# Editing a nanobody against an anti-sigma factor antagonist

The target was an anti-sigma factor antagonist from Planctomycetota, possibly a single domain of the full protein. Its binding site was mostly helical, mixing leucines and aromatic residues with polar and charged ones.

Target sequence: MSDAFRIERHGDVAVVVPSSEVESLQWELIEEAADLVVAPISQMEVPMVVIDLSEVEFFGSVFLSLLLRTWKSVYQQGGTMVLCGVSQRARELLKLTALDTLWAIYETREEAMQVLQAD

The starting binder, a 115-residue nanobody: EVQLVESGGGLVQAGESLRLSCAASGSFSRIYLMGWYRQPPGKQREGVAAILLSGLTMYAESVKGRFAISKANAKNTVYLQMNSLRPEDTAVYYCKVEDTLGDYWGQGTQVTVSS

The two are predicted to dock like this:
Amino acid sequence: MSDAFRIERHGDVAVVVPSSEVESLQWELIEEAADLVVAPISQMEVPMVVIDLSEVEFFGSVFLSLLLRTWKSVYQQGGTMVLCGVSQRARELLKLTALDTLWAIYETREEAMQVLQAD
Amino acid sequence: EVQLVESGGGLVQAGESLRLSCAASGSFSRIYLMGWYRQPPGKQREGVAAILLSGLTMYAESVKGRFAISKANAKNTVYLQMNSLRPEDTAVYYCKVEDTLGDYWGQGTQVTVSS
Repeated sequence: MSDAFRIERHGDVAVVVPSSEVESLQWELIEEAADLVVAPISQMEVPMVVIDLSEVEFFGSVFLSLLLRTWKSVYQQGGTMVLCGVSQRARELLKLTALDTLWAIYETREEAMQVLQAD
Repeated sequence: EVQLVESGGGLVQAGESLRLSCAASGSFSRIYLMGWYRQPPGKQREGVAAILLSGLTMYAESVKGRFAISKANAKNTVYLQMNSLRPEDTAVYYCKVEDTLGDYWGQGTQVTVSS
């Protein structure tokens, strides 16, 4: 589980990089997975988060619920969460669930970082 | 203002079935998940089953094939059909509603499966 996510800090922005392990995430592990992602973000004052999905080809409902939980935490802290590197298969799931209206999606991490970084 | 009304728990024999229900009422912004968690004796609370707004379902591996989650077309009511119950399914079962503005929990209902 600890290898499923990498969190990189770039100034005021946290970049979360899920590995392909999230493609088979089991629901009974959802609380453990959420602790790995949400706990570090909850320590930020106004979290600016990029979810970089470039290593993920597809994901199921369990990972989708994790994204929603993470977004809600960020939103409640007054922050912003965006996605990048989203595969065609993942985009189709987001459209089918109407969650593509919740999050801005950028093609690359560089684009997402530029939007979130303010001086 | 938000109210979750649970029903269906009880004492049953191994192999029998129970159906839990949870009716949610009150002011919600946008419910995106309804589901069930359970807390077995002496253990941490764990996810059992959940259903997203879209109808996509999630199950703990230990209950796949035995439990089925569904929601009423009327809205804001979620059901958990529990078949082929085992003693290890004994726990307090909690309904959860995740809304964009808040998380809400039921009071819990006891399910006891005797061998």

Residues are numbered sequentially along each chain, without an antibody numbering scheme. All structures and binding outcomes here were computed, and none was measured. A script chose the edits, and each mutant was built on and compared with the current lead, initially the starting nanobody.

Mutant 1. With Y32F, the complex was predicted to be about as stable as before. In CDR1, Y32 had packed on target L68 and hydrogen-bonded to target K72. Phenylalanine lost that bond but kept L68 and added target W71 and L102. Elsewhere, binder K96 and E98 gained salt bridges while binder L52 left target S61. The hydroxyl seemed dispensable, but the lead stayed unchanged.

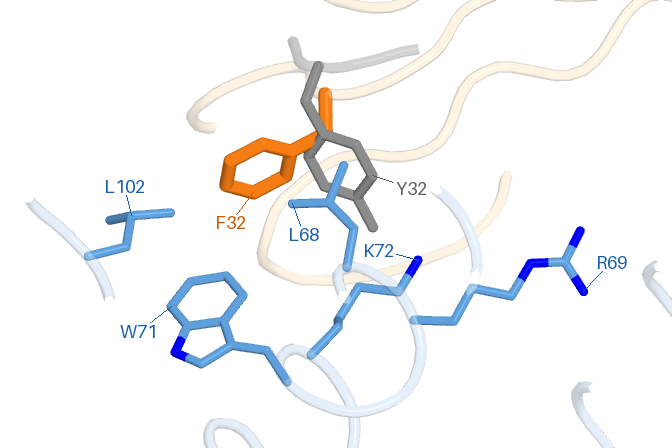
Y32F beside target L68, R69, W71, K72 and L102, with the old side chain gray, the new one orange and target residues blue. The close-ups each come from a single predicted structure, whose polar contacts are dashed; only those that persist from model to model count as bonds in the text.

Mutant 2. The predicted effect of K96I+D103P was a decrease in binding. In CDR3, K96 had sat near the like charge of target R69, while D103 formed a salt bridge with target K72. The pair removed both a possible repulsion and an attraction, but no reliable pose emerged to show which mattered more.

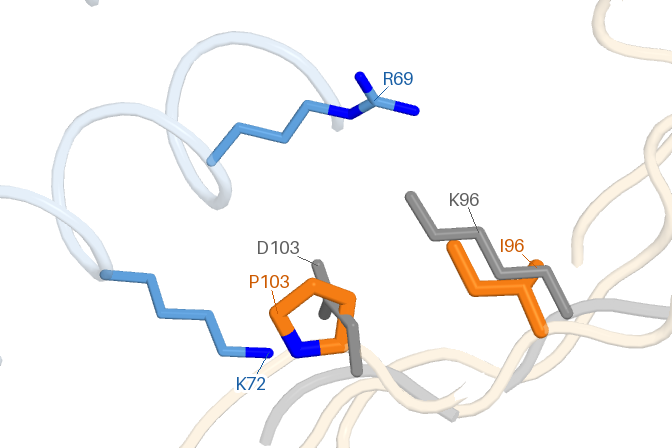
K96I+D103P with target R69 and K72.

Mutant 3. The computed verdict on T57Q+D99S was reduced binding. T57 in CDR2 had made a backbone hydrogen bond to target S61, and D99 in CDR3 had only grazed target K72. The mutant's placement was uncertain, so the contacts offered no explanation.

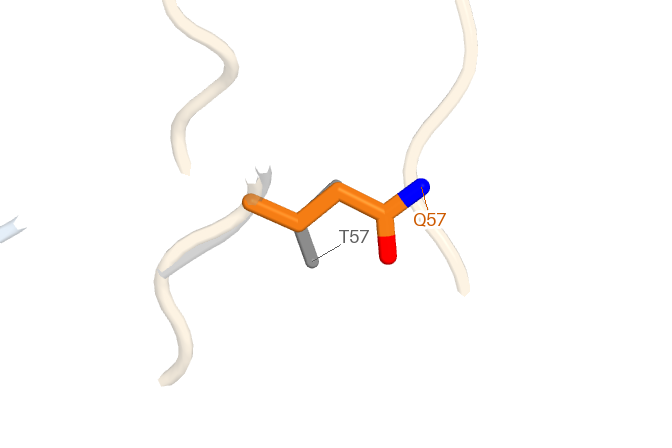
T57Q, with no target residue close enough to be drawn.

Mutant 4. D103Q left the nanobody a weaker binder in the prediction. Glutamine is polar but neutral, so it could not reproduce aspartate's salt bridge to target K72. That loss was a plausible cause, though there was no dependable pose to confirm it.

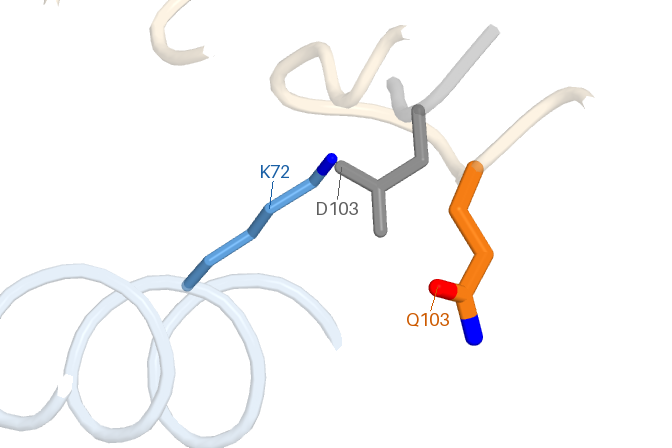
D103Q with target K72.

Mutant 5. Once the binder acquired Y32F+A50K, the modelled complex was less stable, and its pose was unresolved. Y32F alone had been neutral, which cast suspicion on A50K. The small CDR2 alanine had rested against target W27, where a long, charged lysine may not have fitted.

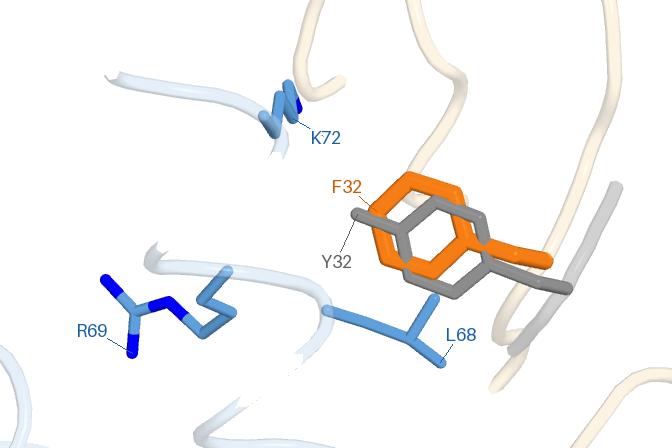
Y32F with target L68, R69 and K72.

Mutant 6. For Y59G+D103M, predicted binding went down. Y59 in CDR2 had only brushed target W27, though swapping it for glycine might have loosened the nanobody itself. Methionine at 103 offered no charge to target K72. Without a trustworthy pose, the two effects could not be separated.

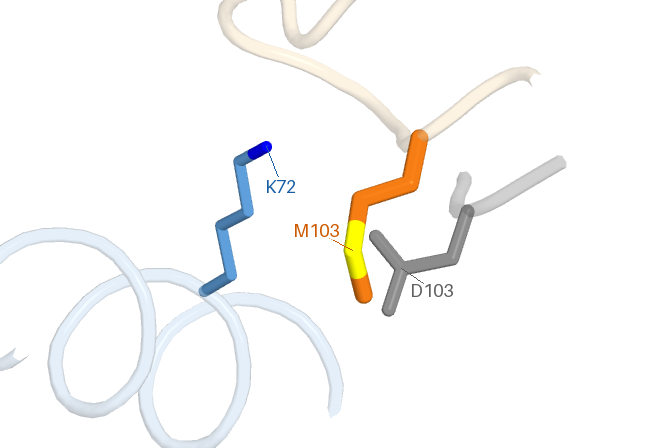
D103M with target K72.

Mutant 7. The verdict on Y32E+T57Q was roughly unchanged predicted binding. Glutamate removed the ring that had packed on target L68, and glutamine replaced the threonine beside target S61. The new acid might have found compensation near target K72, but the pose was too uncertain to tell. The lead stayed as it was.

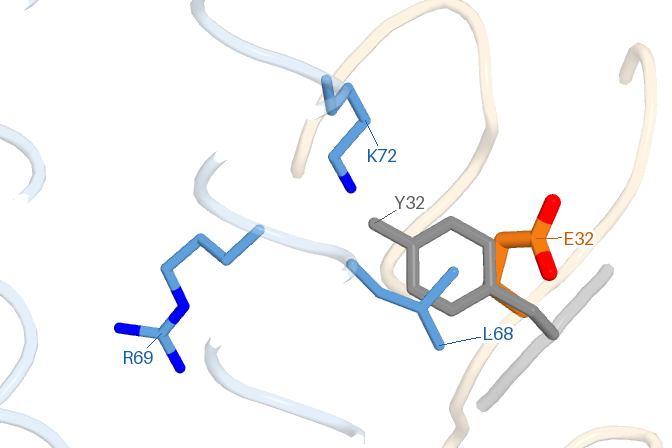
Y32E with target L68, R69 and K72.

Mutant 8. D103E made for a weaker predicted binder, with no settled pose. Glutamate kept the negative charge and added just one methylene group. Charge alone was apparently not enough: the bridge to target K72, or the shape of CDR3, may have depended on aspartate's shorter reach.

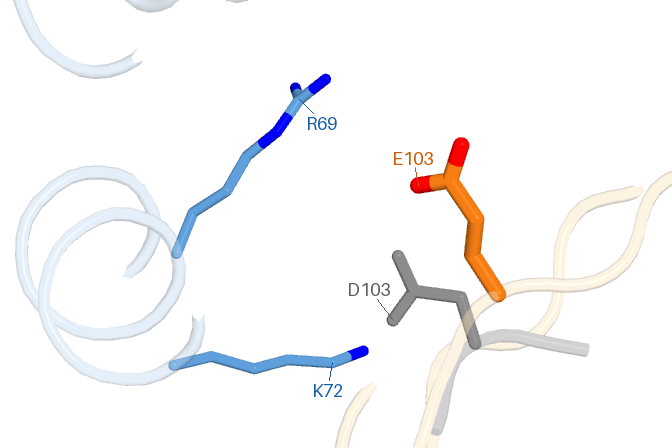
D103E with target R69 and K72.

Mutant 9. Given L56S+D103H, the complex was expected to be less stable. Serine shortened the CDR2 leucine that had packed on target S61, and histidine removed the acid facing target K72. No clear pose resulted. The loss matched the other replacements of D103, although L56S could have contributed.

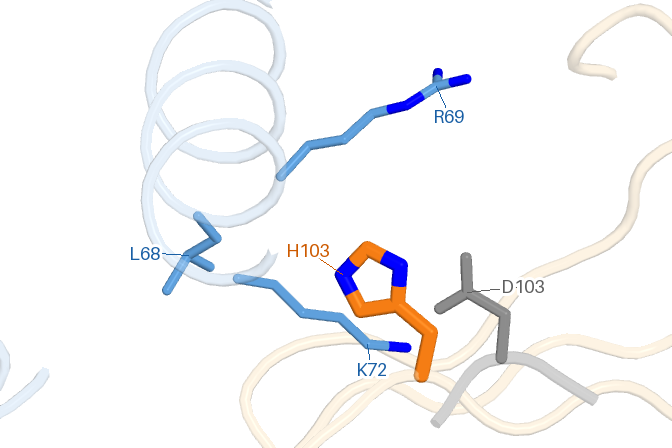
D103H with target L68, R69 and K72.

Mutant 10. The computed effect of Y32F+L101D was an increase in binding. F32 packed on target L68 and K72. In CDR3, L101 had barely reached target Y75 and Q76, whereas D101 made a backbone hydrogen bond to Q76. Binder T100 did likewise while leaving target W71, and binder K96 formed a salt bridge with target E31.

Since Y32F alone was neutral, the gain probably needed L101D, perhaps because an acid suited this lightly contacted spot better than leucine. The contacts were only a partial explanation, as the bond from 101 and the K96 bridge had also appeared in mutant 1. This became the current lead.

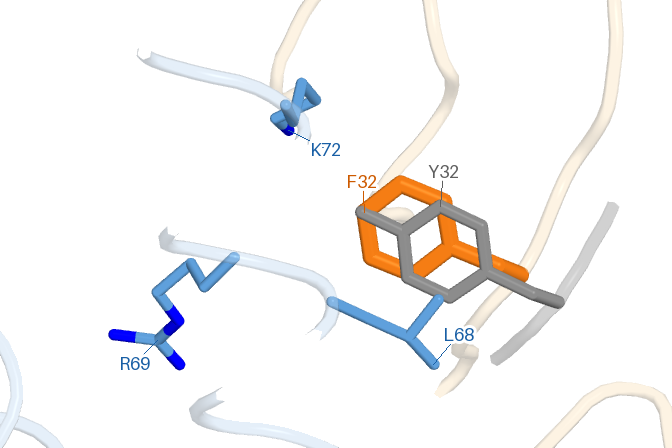
Y32F with target L68, R69 and K72.

Mutant 11. The predicted verdict on S54G was improved binding. S54 in CDR2 had packed on target T97, while glycine made no lasting contact. However, binder L52 gained packing on target L68, and binder G102 gained a backbone hydrogen bond to target K72. Glycine allows backbone angles that serine disfavors, which may have let the loop seat better. The edit was carried forward.

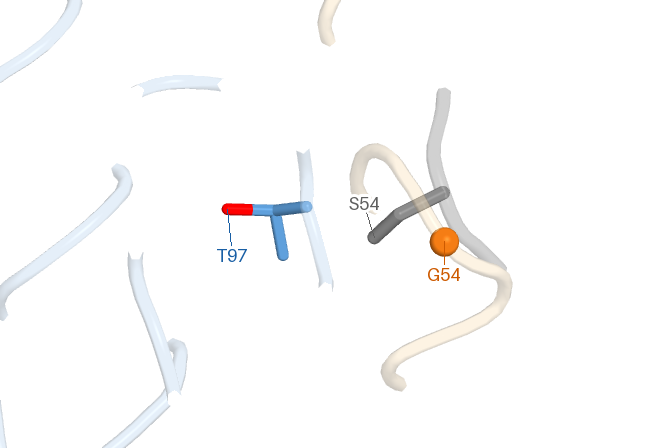
S54G with target T97.

Mutant 12. L53F+Y59L left the nanobody a poorer binder by prediction. L53 in CDR2 had skimmed target L68, T97 and L99, and phenylalanine packed properly on both leucines. L59 remained marginal at target W27. But binder L52 lost target L68, and binder E98 lost its packing on target R69. The ring may have gained its contacts at a neighbor's expense, though neither edit was tested alone.

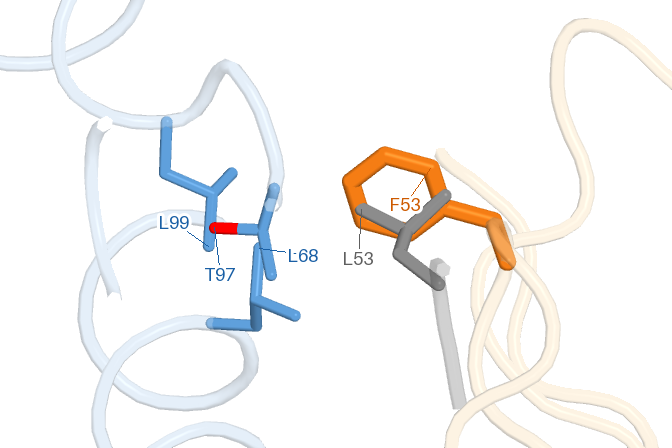
L53F with target L68, T97 and L99.

Mutant 13. With L52Q+M58W, the modelled complex was far less stable. Both CDR2 residues had been central: L52 lay on target S61, L64, S65 and L68, and M58 on target W27, S61, V62 and S65. A polar amide and a bulky indole plausibly disrupted this close packing, but no credible pose was available to inspect.

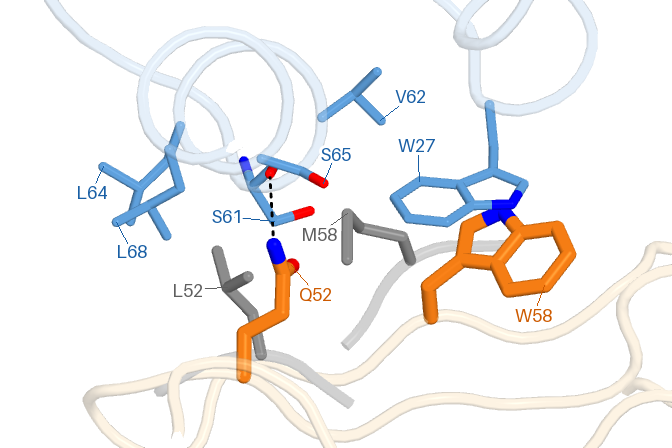
L52Q+M58W with target W27, S61, V62, L64, S65 and L68.

Mutant 14. For T100A, predicted binding went up. T100 in CDR3 had packed on target Y75, while alanine only grazed target W71, K72 and Y75. In CDR2, L53 gained target T97, and L56 gained target L93 and T97, although binder Y37 lost target E31 and binder L52 lost target L68. The smaller side chain may have let the nanobody shift toward the L93 and T97 patch. This became the current lead.

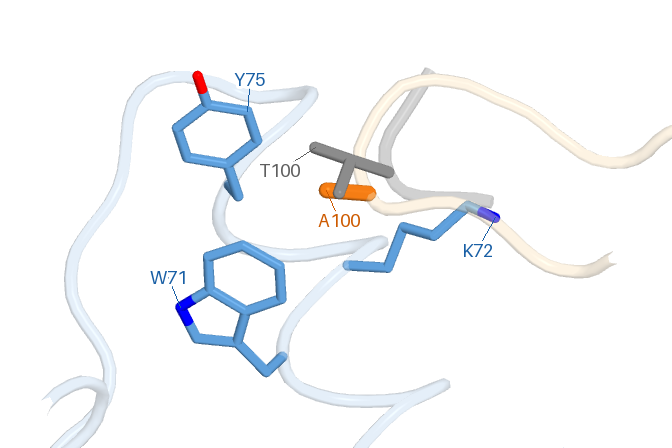
T100A with target W71, K72 and Y75.

Mutant 15. The computed verdict on M58T was greatly reduced binding. Methionine had spanned target W27, S61, V62 and S65, but threonine reached only W27. New contacts from binder L33 to target W27 and binder Y37 to target E31 did not compensate. This single edit suggested that the pocket needed a long, flexible side chain.

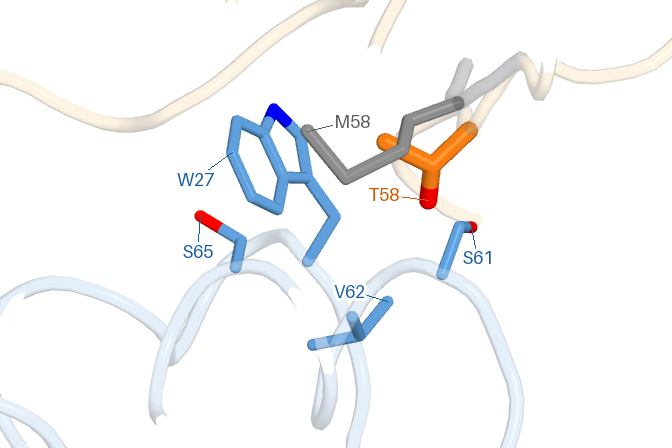
M58T with target W27, S61, V62 and S65.

Mutant 16. A50P+L53Y produced a much weaker predicted binder, whose pose could not be pinned down. A50 had packed on target W27, and L53 on target T97 and L99. Proline could have distorted the strand entering CDR2, or tyrosine could have crowded the interface.

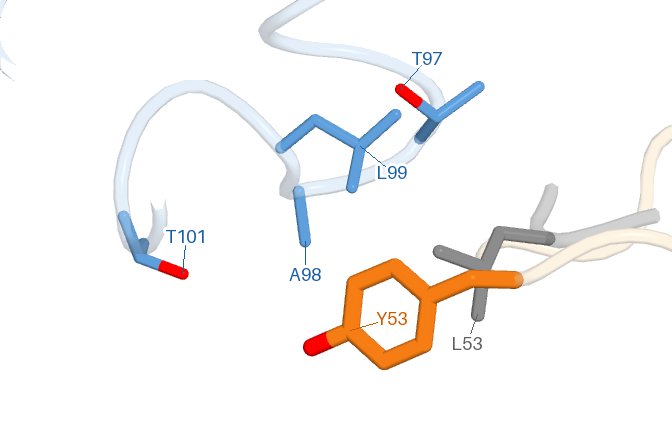
L53Y with target T97, A98, L99 and T101.

Mutant 17. After L53P+G55D, the complex was predicted to be more stable. P53 kept target T97 and traded target L99 for L68, while position 55 made no steady contact before or after. Binder F32 gained target L102, and binder K96 no longer sat close to target R69. Proline's compact ring may have packed well while stiffening CDR2, but aspartate could also have shaped the turn. Both edits were carried forward.

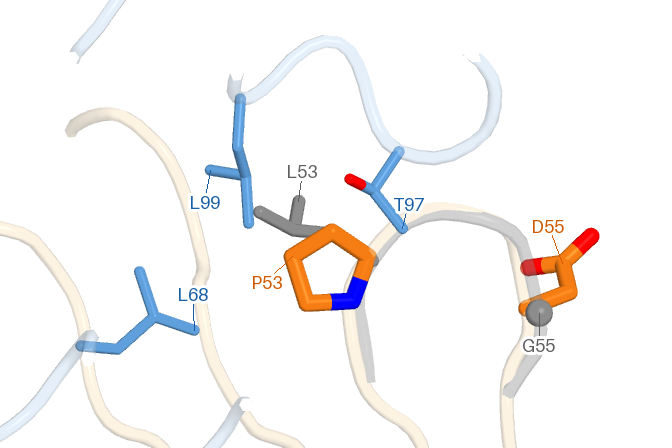
L53P+G55D with target L68, T97 and L99.

Mutant 18. The predicted effect of F28L+M58L was a decrease in binding. Position 28 in CDR1 had no steady target contact with either side chain. L58 kept target W27, S61 and V62 but missed S65. Binder Y37 also lost target W27, while binder A100 gained target Y75. Branched leucine may have filled the pocket less well than methionine, although an indirect effect of F28L remained possible.

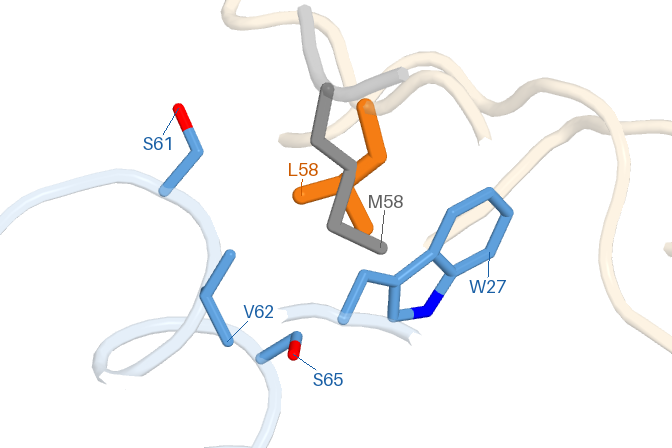
M58L with target W27, S61, V62 and S65.

The best design was mutant 17, carrying Y32F+L53P+S54G+G55D+T100A+L101D. Its predicted binding was far better than that of the starting nanobody, and its interface was modelled with confidence.

Final sequence: EVQLVESGGGLVQAGESLRLSCAASGSFSRIFLMGWYRQPPGKQREGVAAILPGDLTMYAESVKGRFAISKANAKNTVYLQMNSLRPEDTAVYYCKVEDADGDYWGQGTQVTVSS

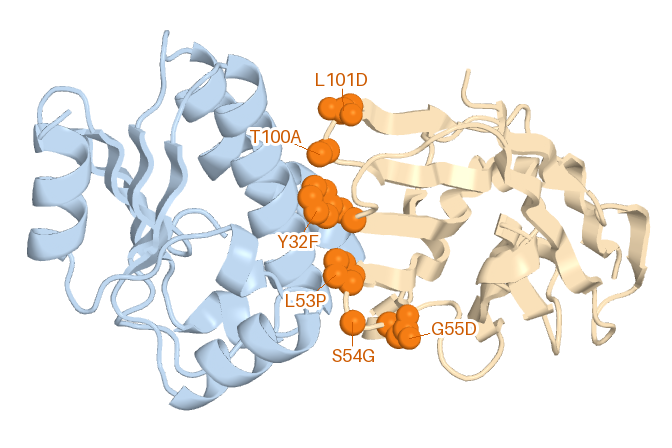
The whole final complex, with the target pale blue, the binder pale orange and side chains that differ from the start as orange spheres.

For this target, the predictions favored close, mostly nonpolar packing. Binder M58 covered target W27, S61, V62 and S65, with small A50 and framework Y37 also against W27 and L52 against S65. An aromatic F32 met target L68, W71 and L102, while P53 and L56 together covered target L68, L93 and T97. Glycine at binder position 54 and alanine at 100 were each preferred to the larger originals.

The favored polar contacts centered on target K72, which took a salt bridge from binder D103 and backbone hydrogen bonds from binder D99 and G102. Binder T57 and E61 made backbone hydrogen bonds to target S61 and E28, respectively, and binder R30 bonded to the backbone of target A98. Aspartates at binder positions 55 and 101 came in with improving pairs.

The predictions argued most clearly against shortening M58 to threonine or replacing D103, even with glutamate. With less certainty, because the edits came in pairs, they also disfavored lysine or proline at binder position 50, glutamine at 52, aromatic rings at 53, and leucine or tryptophan at 58.